Mutating an antibody Fv against a Bacteroidales DUF721 domain-containing protein

The target, a DUF721 domain-containing protein from Bacteroidales, or possibly one domain of it: MSRIERKQAISIGDALKEMFKRSKASATHNTRRIFMAWDEASGAREFTIKKYFRAGVLYITVKSSVLATQLNMQKTWLLEKINTILSDDPLFIKDDANVGFVNELRIK

The starting Fv, with its heavy (HC) and light (LC) variable domains: VH: EVQLVESGGGLVQPGRSLRLSCAASGFDFIVLYEHWVRQAPGKGLEWVSGIYSDGSPIGYADSVKGRFTISRDNAKNSLYLQMNSLRAEDTALYYCAKDVLDLGPVPQLMRVWGQGTMVTVSS VL: DIQMTQSPSSVSASVGDRVTITCRATQGISSLLAWYQQKPGKAPKLLIYAASSLQSGVPSRFSGSGSGTDFTLTISSLQPEDFATYYCQQDARTPYTFGGGTKVEIK

Folding the sequences together gives this model.
């Protein structure tokens, strides 16, 4: 038993991440980290009605069409800021097969 | 137009405290982020601290961490900086800056600055 | 902390000259960099955000470029009102550090 475990040469931290990735919970977990990164990057948590992530695209609905228009003018900055926050987040599973970094931001 | 006025600066001895205030006025705007930025006489700009509109701090410069506390009052549209254990190196003109959505005739996201309030820490 | 190094520290230039200012980060910051103009006795004014995006109301003679660690602010044809000190700031990671500044002076 212990020799087989040592043949894997995986740290306890790495093993826990691998187990988490194999559960359906890793996608839900990463999606929550992405939603928190939107709140931090945008400062618009209080004005955000809905957040949805699918296939690399973060969909955001905000209370005001004027706010949506103005945030869209800064979309490149927001996207890079979100991914910087995620890249520094120790709880974000960076190599998850289903939910990873944000590729596109759509704000309405 | 959105205007910011800082207050609370002055001459103080090292080890003492000051509380800076930044009052915002204007017709209609939404605040997203707020910051304190300082500039020592004849020197460059230094970001001191920032705060989200919900009152949670973004962070602090290493030189002020543990001594300074940023806070805000959403009802008054006011930003504060509590400065404890002041040192000579804290001597600077302190600007407040706010990232706002100006809801005027031409709506736009912009950063608005105050004129600054001078803090001098000297024996 | 991310350190921002600006060069040159000062530039002597004439009206109509092209002026180039560089900013270098000690860590990759993507395009999360802003440029500010500051005139004596005045608060800073945002010129460029996201490395290359021109703030509303800023003349088109200002442009920014770069990504990662190396960034450039260019004034294509210097005007009398452009004599000022220019600062870069990274807004990728707290503390959101500024460069040391570049003073653009009349030759």
């Amino acid at each position: 038993m212990s020799r087989i475990e040592r043949k894997q040469a995986i740290s306890i931290g790495d093993a826990l991440k691998e187990m988490f990735k194999r559960s359906k919970a890793s996608a839900t977990h990463n999606t929550r980290r992405i939603f928190m990164a939107w709140d931090e990057a945008s400062g618009a948590r209080e004005f955000t009605i809905k957040k949805y992530f699918r296939a690399g695209v973060l969909y955001i609905t905000v209370k005001s069409s004027v706010l949506a228009t103005q945030l869209n003018m800064q979309k490149t900055w927001l996207l890079e800021k979100i991914n910087t926050i995620l890249s520094d987040d120790p709880l974000f599973i960076k190599d998850d097969a289903n939910v990873g970094f944000v590729n596109e931001l759509r704000i309405k | 137009e959105v205007q910011l006025v800082e207050s609370g600066g002055g001459l103080v001895q090292p080890g003492r405290s000051l509380r800076l205030s930044c009052a915002a006025s204007g017709f209609d705007f939404i605040v997203l982020y707020e910051h304190w930025v300082r500039q020592a006489p004849g020197k460059g700009l230094e970001w001191v601290s920032g705060i989200y509109s919900d009152g949670s701090p973004i962070g602090y410069a290493d030189s002020v961490k543990g001594r300074f506390t940023i806070s805000r009052d959403n009802a008054k549209n006011s930003l504060y900086l509590q400065m404890n254990s002041l040192r000579a190196e804290d001597t600077a003109l302190y600007y407040c800056a706010k990232d706002v959505l100006d809801l005027g005739p031409v709506p736009q996201l912009m950063r608005v600055w105050g004129q600054g309030t001078m803090v001098t820490v000297s024996s | 902390d991310i350190q921002m190094t600006q060069s040159p520290s000062s530039v002597s230039a004439s009206v109509g000259d092209r002026v180039t200012i560089t900013c270098r980060a000690t860590q990759g910051i993507s395009s999360l960099l802003a440029w500010y103009q500051q005139k004596p006795g005045k608060a800073p004014k945002l010129l460029i955000y996201a490395a290359s995006s021109l703030q509303s109301g800023v003349p088109s003679r200002f442009s920014g470029s770069g990504s990662g660690t190396d960034f450039t602010l260019t004034i294509s044809s210097l005007q009398p009102e452009d004599f000022a000190t220019y600062y870069c700031q990274q807004d990728a990671r707290t503390p959101y550090t500024f460069g040391g500044g570049t003073k653009v002076e009349i030759k």

The site had a mostly charged helical stretch at D39–S42, a loop from G43 to F47, and a helical surface running from V66 to D88. The HC met the loop and the region from V66 to Q74, while the LC covered Q74 to D88. Below, binder residues carry HC or LC, and unprefixed residues belong to the target. Numbering is sequential along each chain and follows no antibody scheme.

Every structure and binding effect here was computed, and nothing was measured. At each step, a script mutated the incumbent, meaning the best design so far, and the variant was compared with it.

Step 1. HC L32F enlarged a CDR-H1 leucine that rested against F47 in the target's loop. The mutation was predicted to be very harmful, and the starting design remained the incumbent. The phenylalanine met A44 and L67 instead of F47, the binder shifted, and HC L103 came away from V66. The ring probably could not fit where the leucine had sat.

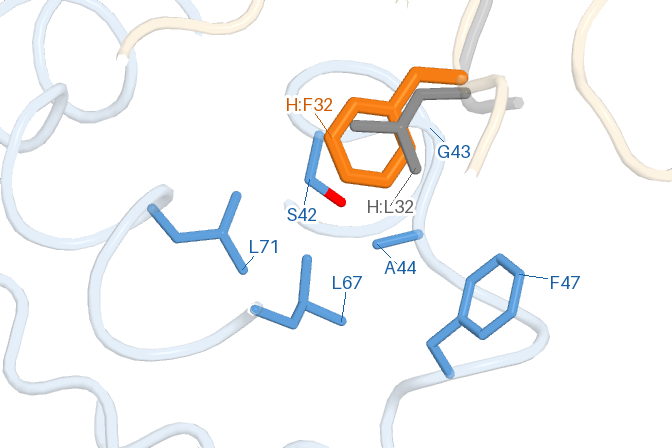
HC L32F near G43, A44, F47 and L67, with the old side chain in gray, the new one in orange and target residues in blue. Throughout, dashed lines are the polar contacts of just the one model drawn; the text counts only contacts that most of the models share.

Step 2. HC I58M replaced a CDR-H2 isoleucine that had no lasting contact with the target. This was expected to hurt badly. Methionine made no lasting contact either, although HC L32 picked up G43 and HC Y52 gained a hydrogen bond to E40. Those changes did not explain the loss.

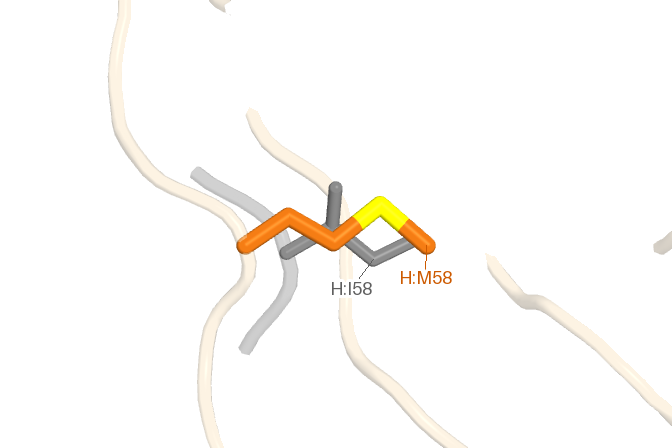
HC I58M, with no target residue close enough to be drawn.

Step 3. HC L32Y put tyrosine in place of the leucine beside F47. The variant was predicted to be much worse, and it could not be placed reliably on the target. Taken with the phenylalanine result, this suggested too little room for an aromatic ring.

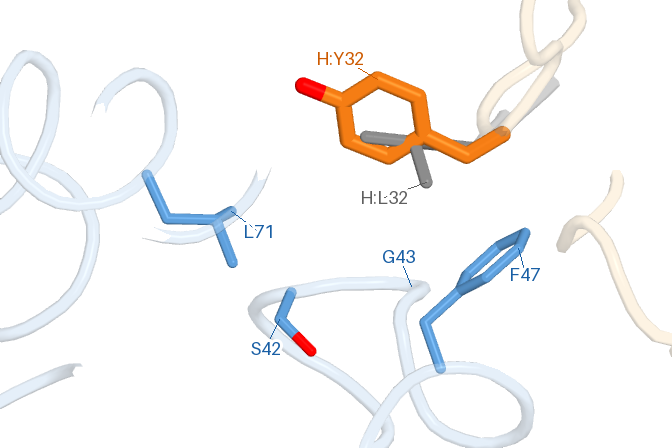
HC L32Y beside S42, G43, F47 and L71.

Step 4. HC L32Y, HC Y33R and LC Y96K came together. HC L32 had touched F47, HC Y33 had lain against S42 and G43 while hydrogen bonding to the backbone of A41–G43, and LC Y96 had hydrogen bonded to K81. The set was expected to do serious harm. No dependable binding arrangement emerged. A lysine facing K81 might have been repelled, but HC L32Y had been damaging alone, so the other mutations could not be judged.

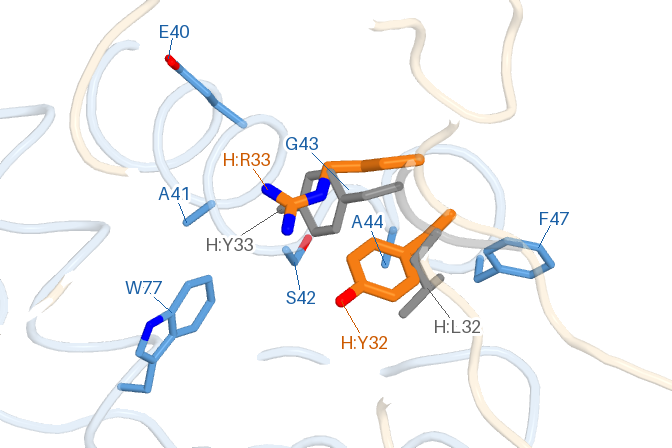
HC Y33R and HC L32Y near E40–A44, F47 and W77.

Step 5. LC D91G removed a CDR-L3 aspartate that touched W77, hydrogen bonded to it, and reached K81 through its own backbone. The predicted harm was large. Glycine kept the backbone bond to K81 but lost all contact with W77. Removing the side chain probably left a gap beside the tryptophan, and may also have loosened the loop.

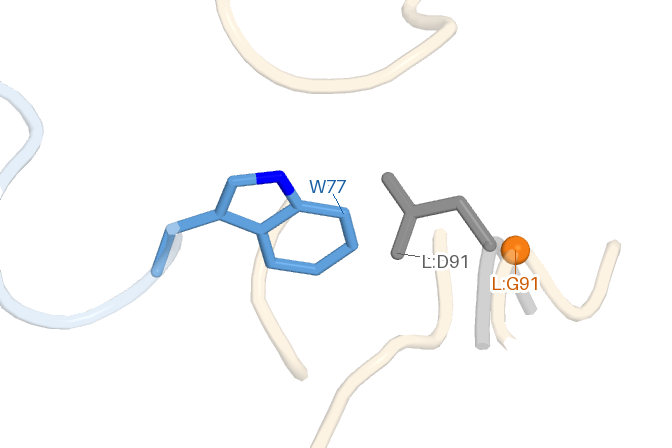
LC D91G next to W77.

Step 6. LC R93F swapped out an arginine that lay along T84 and D88 and formed a salt bridge with D88. The swap was predicted to be strongly harmful, and the position of the binder became uncertain. Phenylalanine has no charge to offer an aspartate, so the missing salt bridge was a plausible cause.

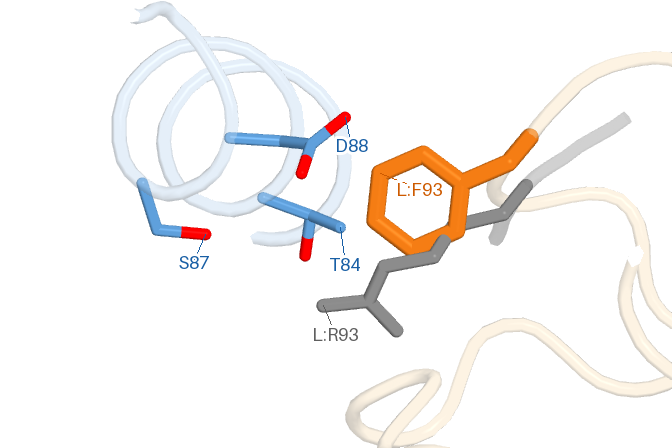
LC R93F facing T84, S87 and D88.

Step 7. HC Y33N was combined with HC L101P and HC P107N in CDR-H3. The tyrosine had held the A41–G43 backbone, the leucine had covered V66, L67 and Q70, and the proline had touched V66 with a backbone hydrogen bond to Q70. Together they were expected to hurt a great deal. HC N33 only grazed G43, HC P101 retained just Q70, and HC N107 hardly reached Q70. HC I30 and HC L32 gained contact with L67, and the latter also with A44. Lost backbone bonds and poorer cover of V66 could both have mattered, but no single mutation could be blamed.

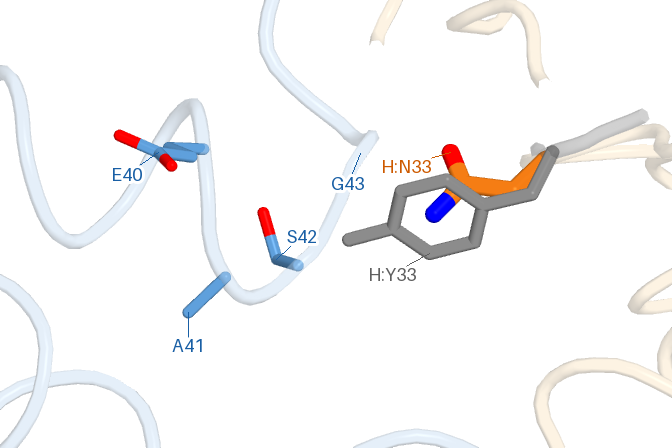
HC Y33N alongside E40, A41, S42 and G43.

Step 8. This step made HC D54E, HC L109Q and LC Y96Q. HC D54 had a salt bridge to R45, and touched E46 with a backbone hydrogen bond. HC L109 lay against Q70 and Q74, its backbone bonded to Q70, while LC Y96 bonded to K81. The combination was predicted to be very harmful. HC E54 preserved the aspartate's contacts, and HC Q109 traded its packing against Q70 for a hydrogen bond to Q74. LC Q96 lost K81, and LC D91 lost its bond to W77. The damage may have arisen at HC 109 or in CDR-L3, but the effects were not separable.

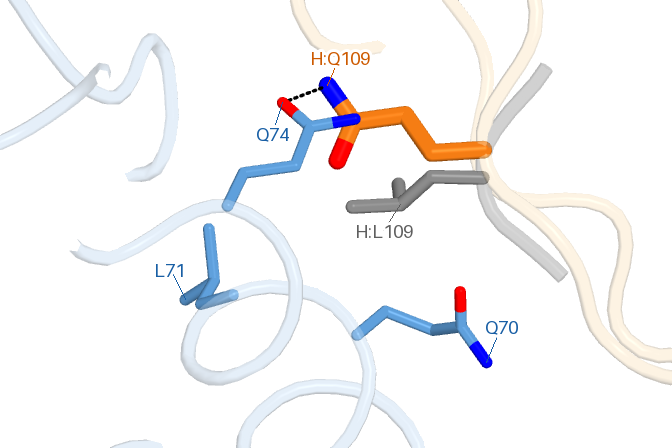
HC L109Q near Q70, L71 and Q74.

Step 9. LC Y96I changed only the tyrosine that hydrogen bonded to K81. On its own, it was expected to hurt severely, and the modelled complex was unreliable. Isoleucine has neither the tyrosine's reach nor its hydroxyl. The lysine and glutamine tried here had also appeared in poor variants, consistent with K81 needing a well-placed hydrogen bond acceptor.

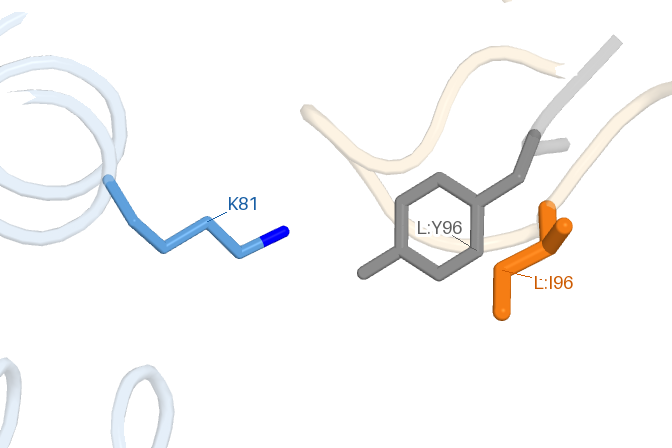
LC Y96I opposite K81.

Step 10. HC L32P, LC Y49F and LC D91T altered the residues touching F47, Q74, and W77 and K81, respectively. The trio was predicted to be highly harmful. It gave no trustworthy placement from which to read contacts. Proline could have distorted CDR-H1 and threonine could have disturbed the fit at W77, so the result said little about LC 49.

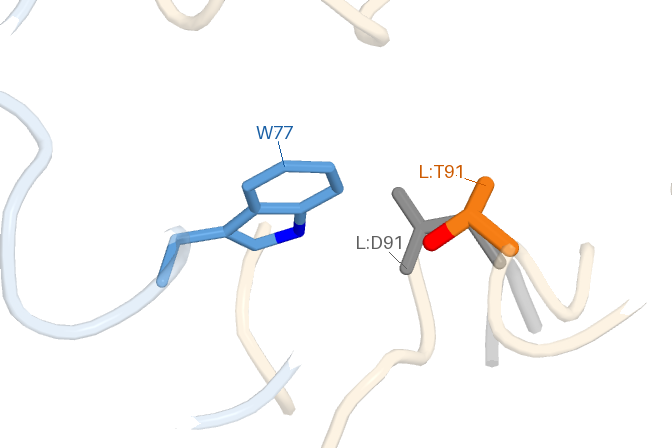
LC D91T beside W77.

Step 11. HC L109V shortened the CDR-H3 leucine that lay against Q70 and Q74 and bonded to Q70 through its backbone. Modest as the change was, it was expected to hurt considerably. Valine kept the same partners, so the contacts offered no explanation. Its shorter, beta-branched side chain may have fitted less snugly.

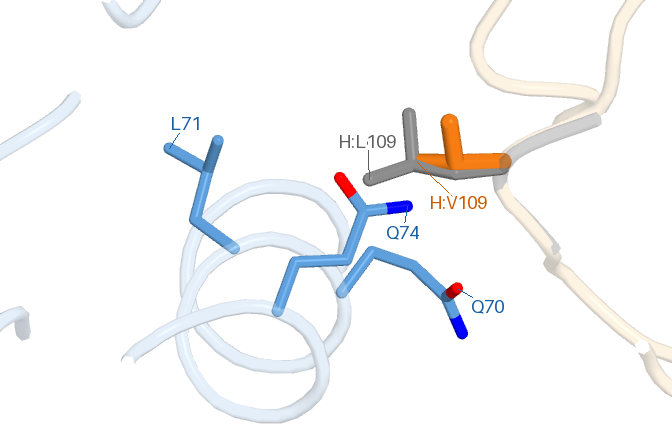
HC L109V against Q70, L71 and Q74.

Step 12. LC Y49W put tryptophan at a framework position where tyrosine touched Q74. It was predicted to be helpful, and the variant became the incumbent. Q74 remained the partner, so no new contact accounted for the gain. The broader indole ring may have covered the glutamine more fully.

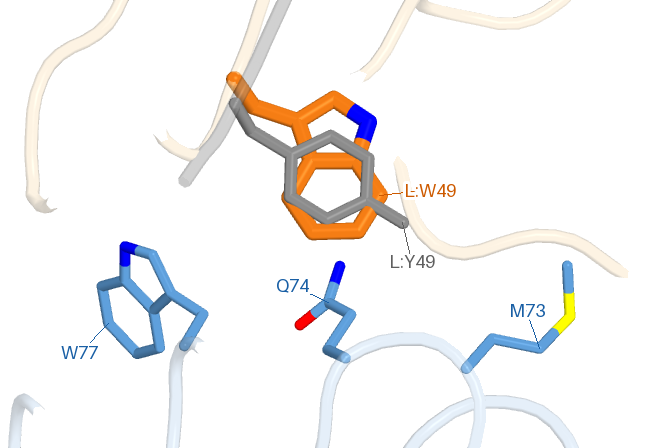
LC Y49W near M73, Q74 and W77.

Step 13. HC Y33H replaced the tyrosine that, in the new incumbent, touched S42 and G43 and hydrogen bonded to the backbone from E40 to G43. This mutation was expected to help and was carried forward. Histidine kept the packing and the bonds to E40 and G43. Nearby, HC L32 reached A44, HC S53 bonded to the G43 backbone, and HC D54 packed against R45 instead of E46, while HC L109 lost Q74. A smaller polar ring may have let the loop settle closer while still reaching the target backbone, which asparagine had not managed in step 7.

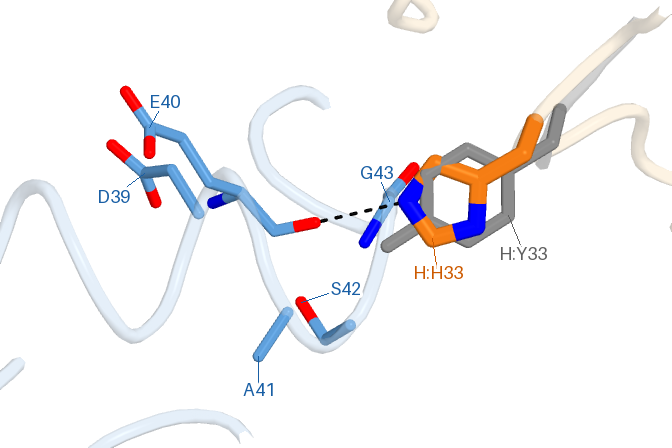
HC Y33H along D39, E40, A41, S42 and G43.

Step 14. HC D54E, HC I58T and HC P107S were made together. The aspartate had lain against R45 in a salt bridge, the isoleucine had no stable partner, and the proline had touched V66 and bonded to Q70 through its backbone. The set was predicted to be helpful, and all three mutations entered the incumbent. HC E54 gave up the salt bridge for backbone hydrogen bonds to R45 and E46, HC T58 touched E40, and HC S107 kept only the Q70 bond. HC Y52 gained D39, HC S53 moved from G43 to R45, and LC D91 lost its hydrogen bond to W77. A better fit of CDR-H2 seemed a likely reason, though no mutation could take the credit alone.

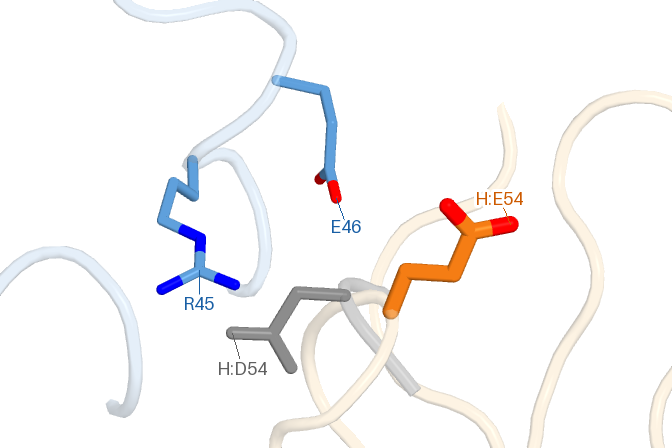
HC D54E next to R45 and E46.

Step 15. LC S31Q lengthened a CDR-L1 serine whose backbone hydrogen bonded to E80. It was predicted to be harmless but no real help, so the incumbent stayed. The glutamine only brushed E80, while neighboring LC S30 went from touching E80 to hydrogen bonding with it. One bond may simply have stood in for the other.

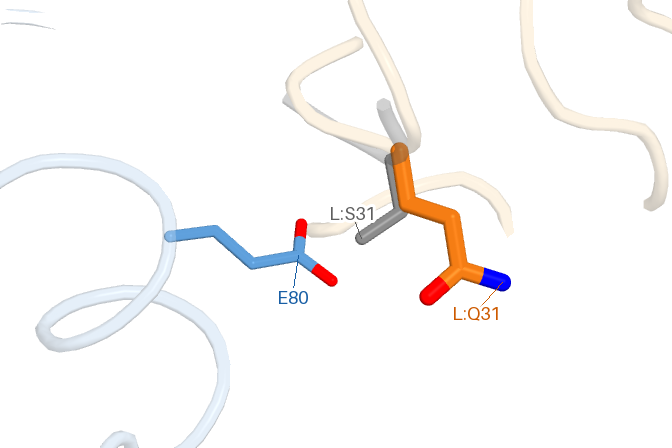
LC S31Q near E80.

Step 16. LC D91R reversed the charge of the aspartate, which now touched W77 and kept its backbone bond to K81. The mutation was expected to make little difference and was not kept. Arginine retained the K81 bond but lost W77, and HC T58 lost E40. Glycine had lost W77 at great predicted cost, but in a design where the aspartate still hydrogen bonded to it. There may have been less to lose by now, or arginine may have supported the loop better than glycine.

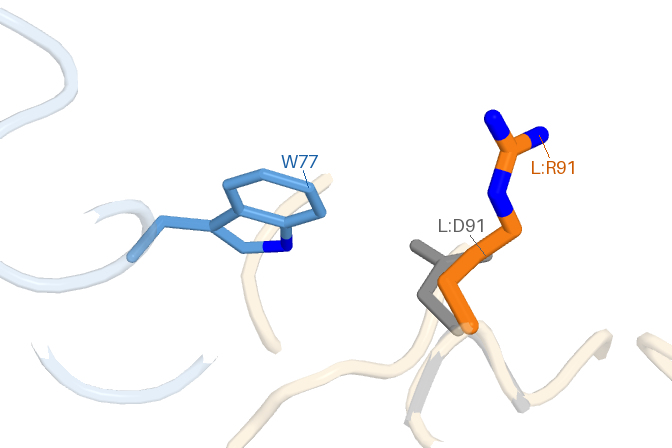
LC D91R beside W77.

Step 17. HC L32A trimmed the leucine, which by now nestled against G43, A44 and F47. The prediction was that this would hurt badly, and it was dropped. Alanine only skimmed S42 and G43, and HC H33 lost its packing and its bond to G43. New contacts from HC S107 to Q70 and HC L109 to Q74 did not compensate. With the aromatic variants, this suggested that leucine was about the right size, and that it helped position the histidine next door.

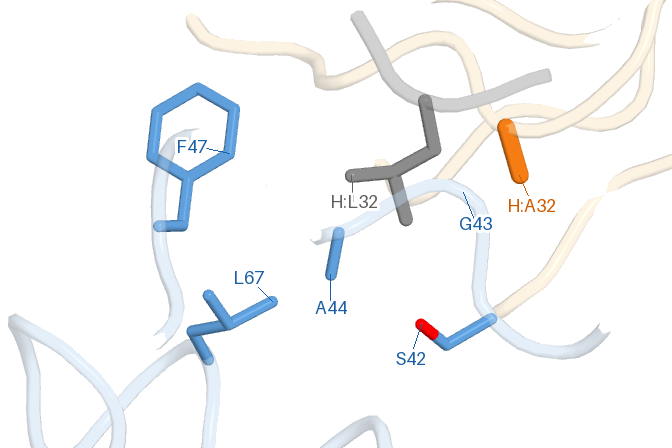
HC L32A near S42, G43, A44, F47 and L67.

Step 18. HC S53N changed a CDR-H2 serine that touched R45 and hydrogen bonded to R45 and E46. Its predicted effect was neutral, which left the incumbent in place. Asparagine still lay against R45 but made neither bond, and HC S56 also lost its bond to R45. These hydrogen bonds may have been worth little, as is common where water can compete for them.

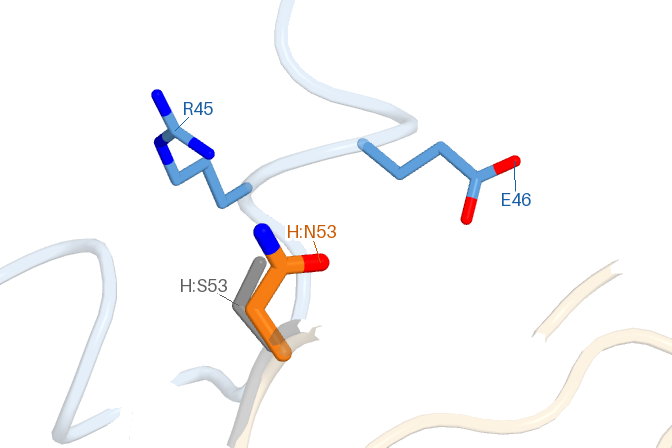
HC S53N next to R45 and E46.

The best design overall came from step 14 and carried LC Y49W, HC Y33H, HC D54E, HC I58T and HC P107S. It was predicted to bind far better than the start, with a confidently modelled interface.

Its sequence: VH: EVQLVESGGGLVQPGRSLRLSCAASGFDFIVLHEHWVRQAPGKGLEWVSGIYSEGSPTGYADSVKGRFTISRDNAKNSLYLQMNSLRAEDTALYYCAKDVLDLGPVSQLMRVWGQGTMVTVSS VL: DIQMTQSPSSVSASVGDRVTITCRATQGISSLLAWYQQKPGKAPKLLIWAASSLQSGVPSRFSGSGSGTDFTLTISSLQPEDFATYYCQQDARTPYTFGGGTKVEIK

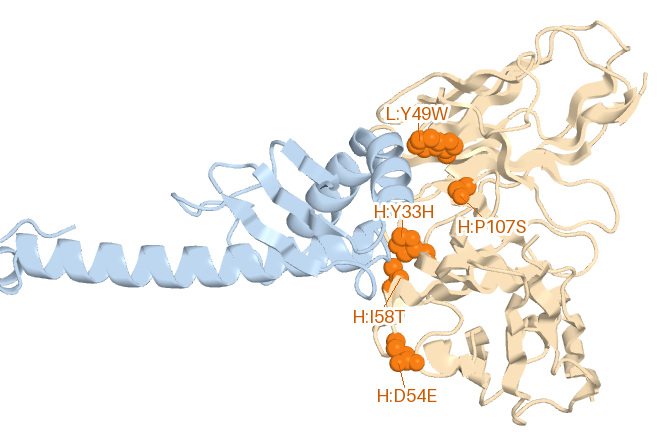
The final complex, with the target in pale blue, the binder in pale orange and the side chains that differ from the start as orange spheres.

Against the target's loop, the predictions favored a medium-sized aliphatic side chain at HC 32, where leucine did far better than phenylalanine, tyrosine or alanine. At HC 33 they favored a compact polar ring able to hydrogen bond to the backbone around E40–G43. HC E54, HC T58 and HC S107 were supported only as a group, and the salt bridge to R45 was not essential.

Along the helical surface, the favored design kept HC L101 and HC L103 over V66, though neither was tested alone. The predictions preferred leucine to valine at HC 109 beside Q70, and tryptophan to tyrosine at LC 49 against Q74. They also favored keeping LC Y96 as a hydrogen bond partner for K81 and LC R93 as a positive charge for D88.

LC 31, HC 53 and, in the later design, LC 91 each tolerated a polar replacement without a predicted gain. The changes to avoid were resizing HC 32, putting glycine at LC 91 or methionine at HC 58, and giving K81 or D88 a purely hydrophobic partner.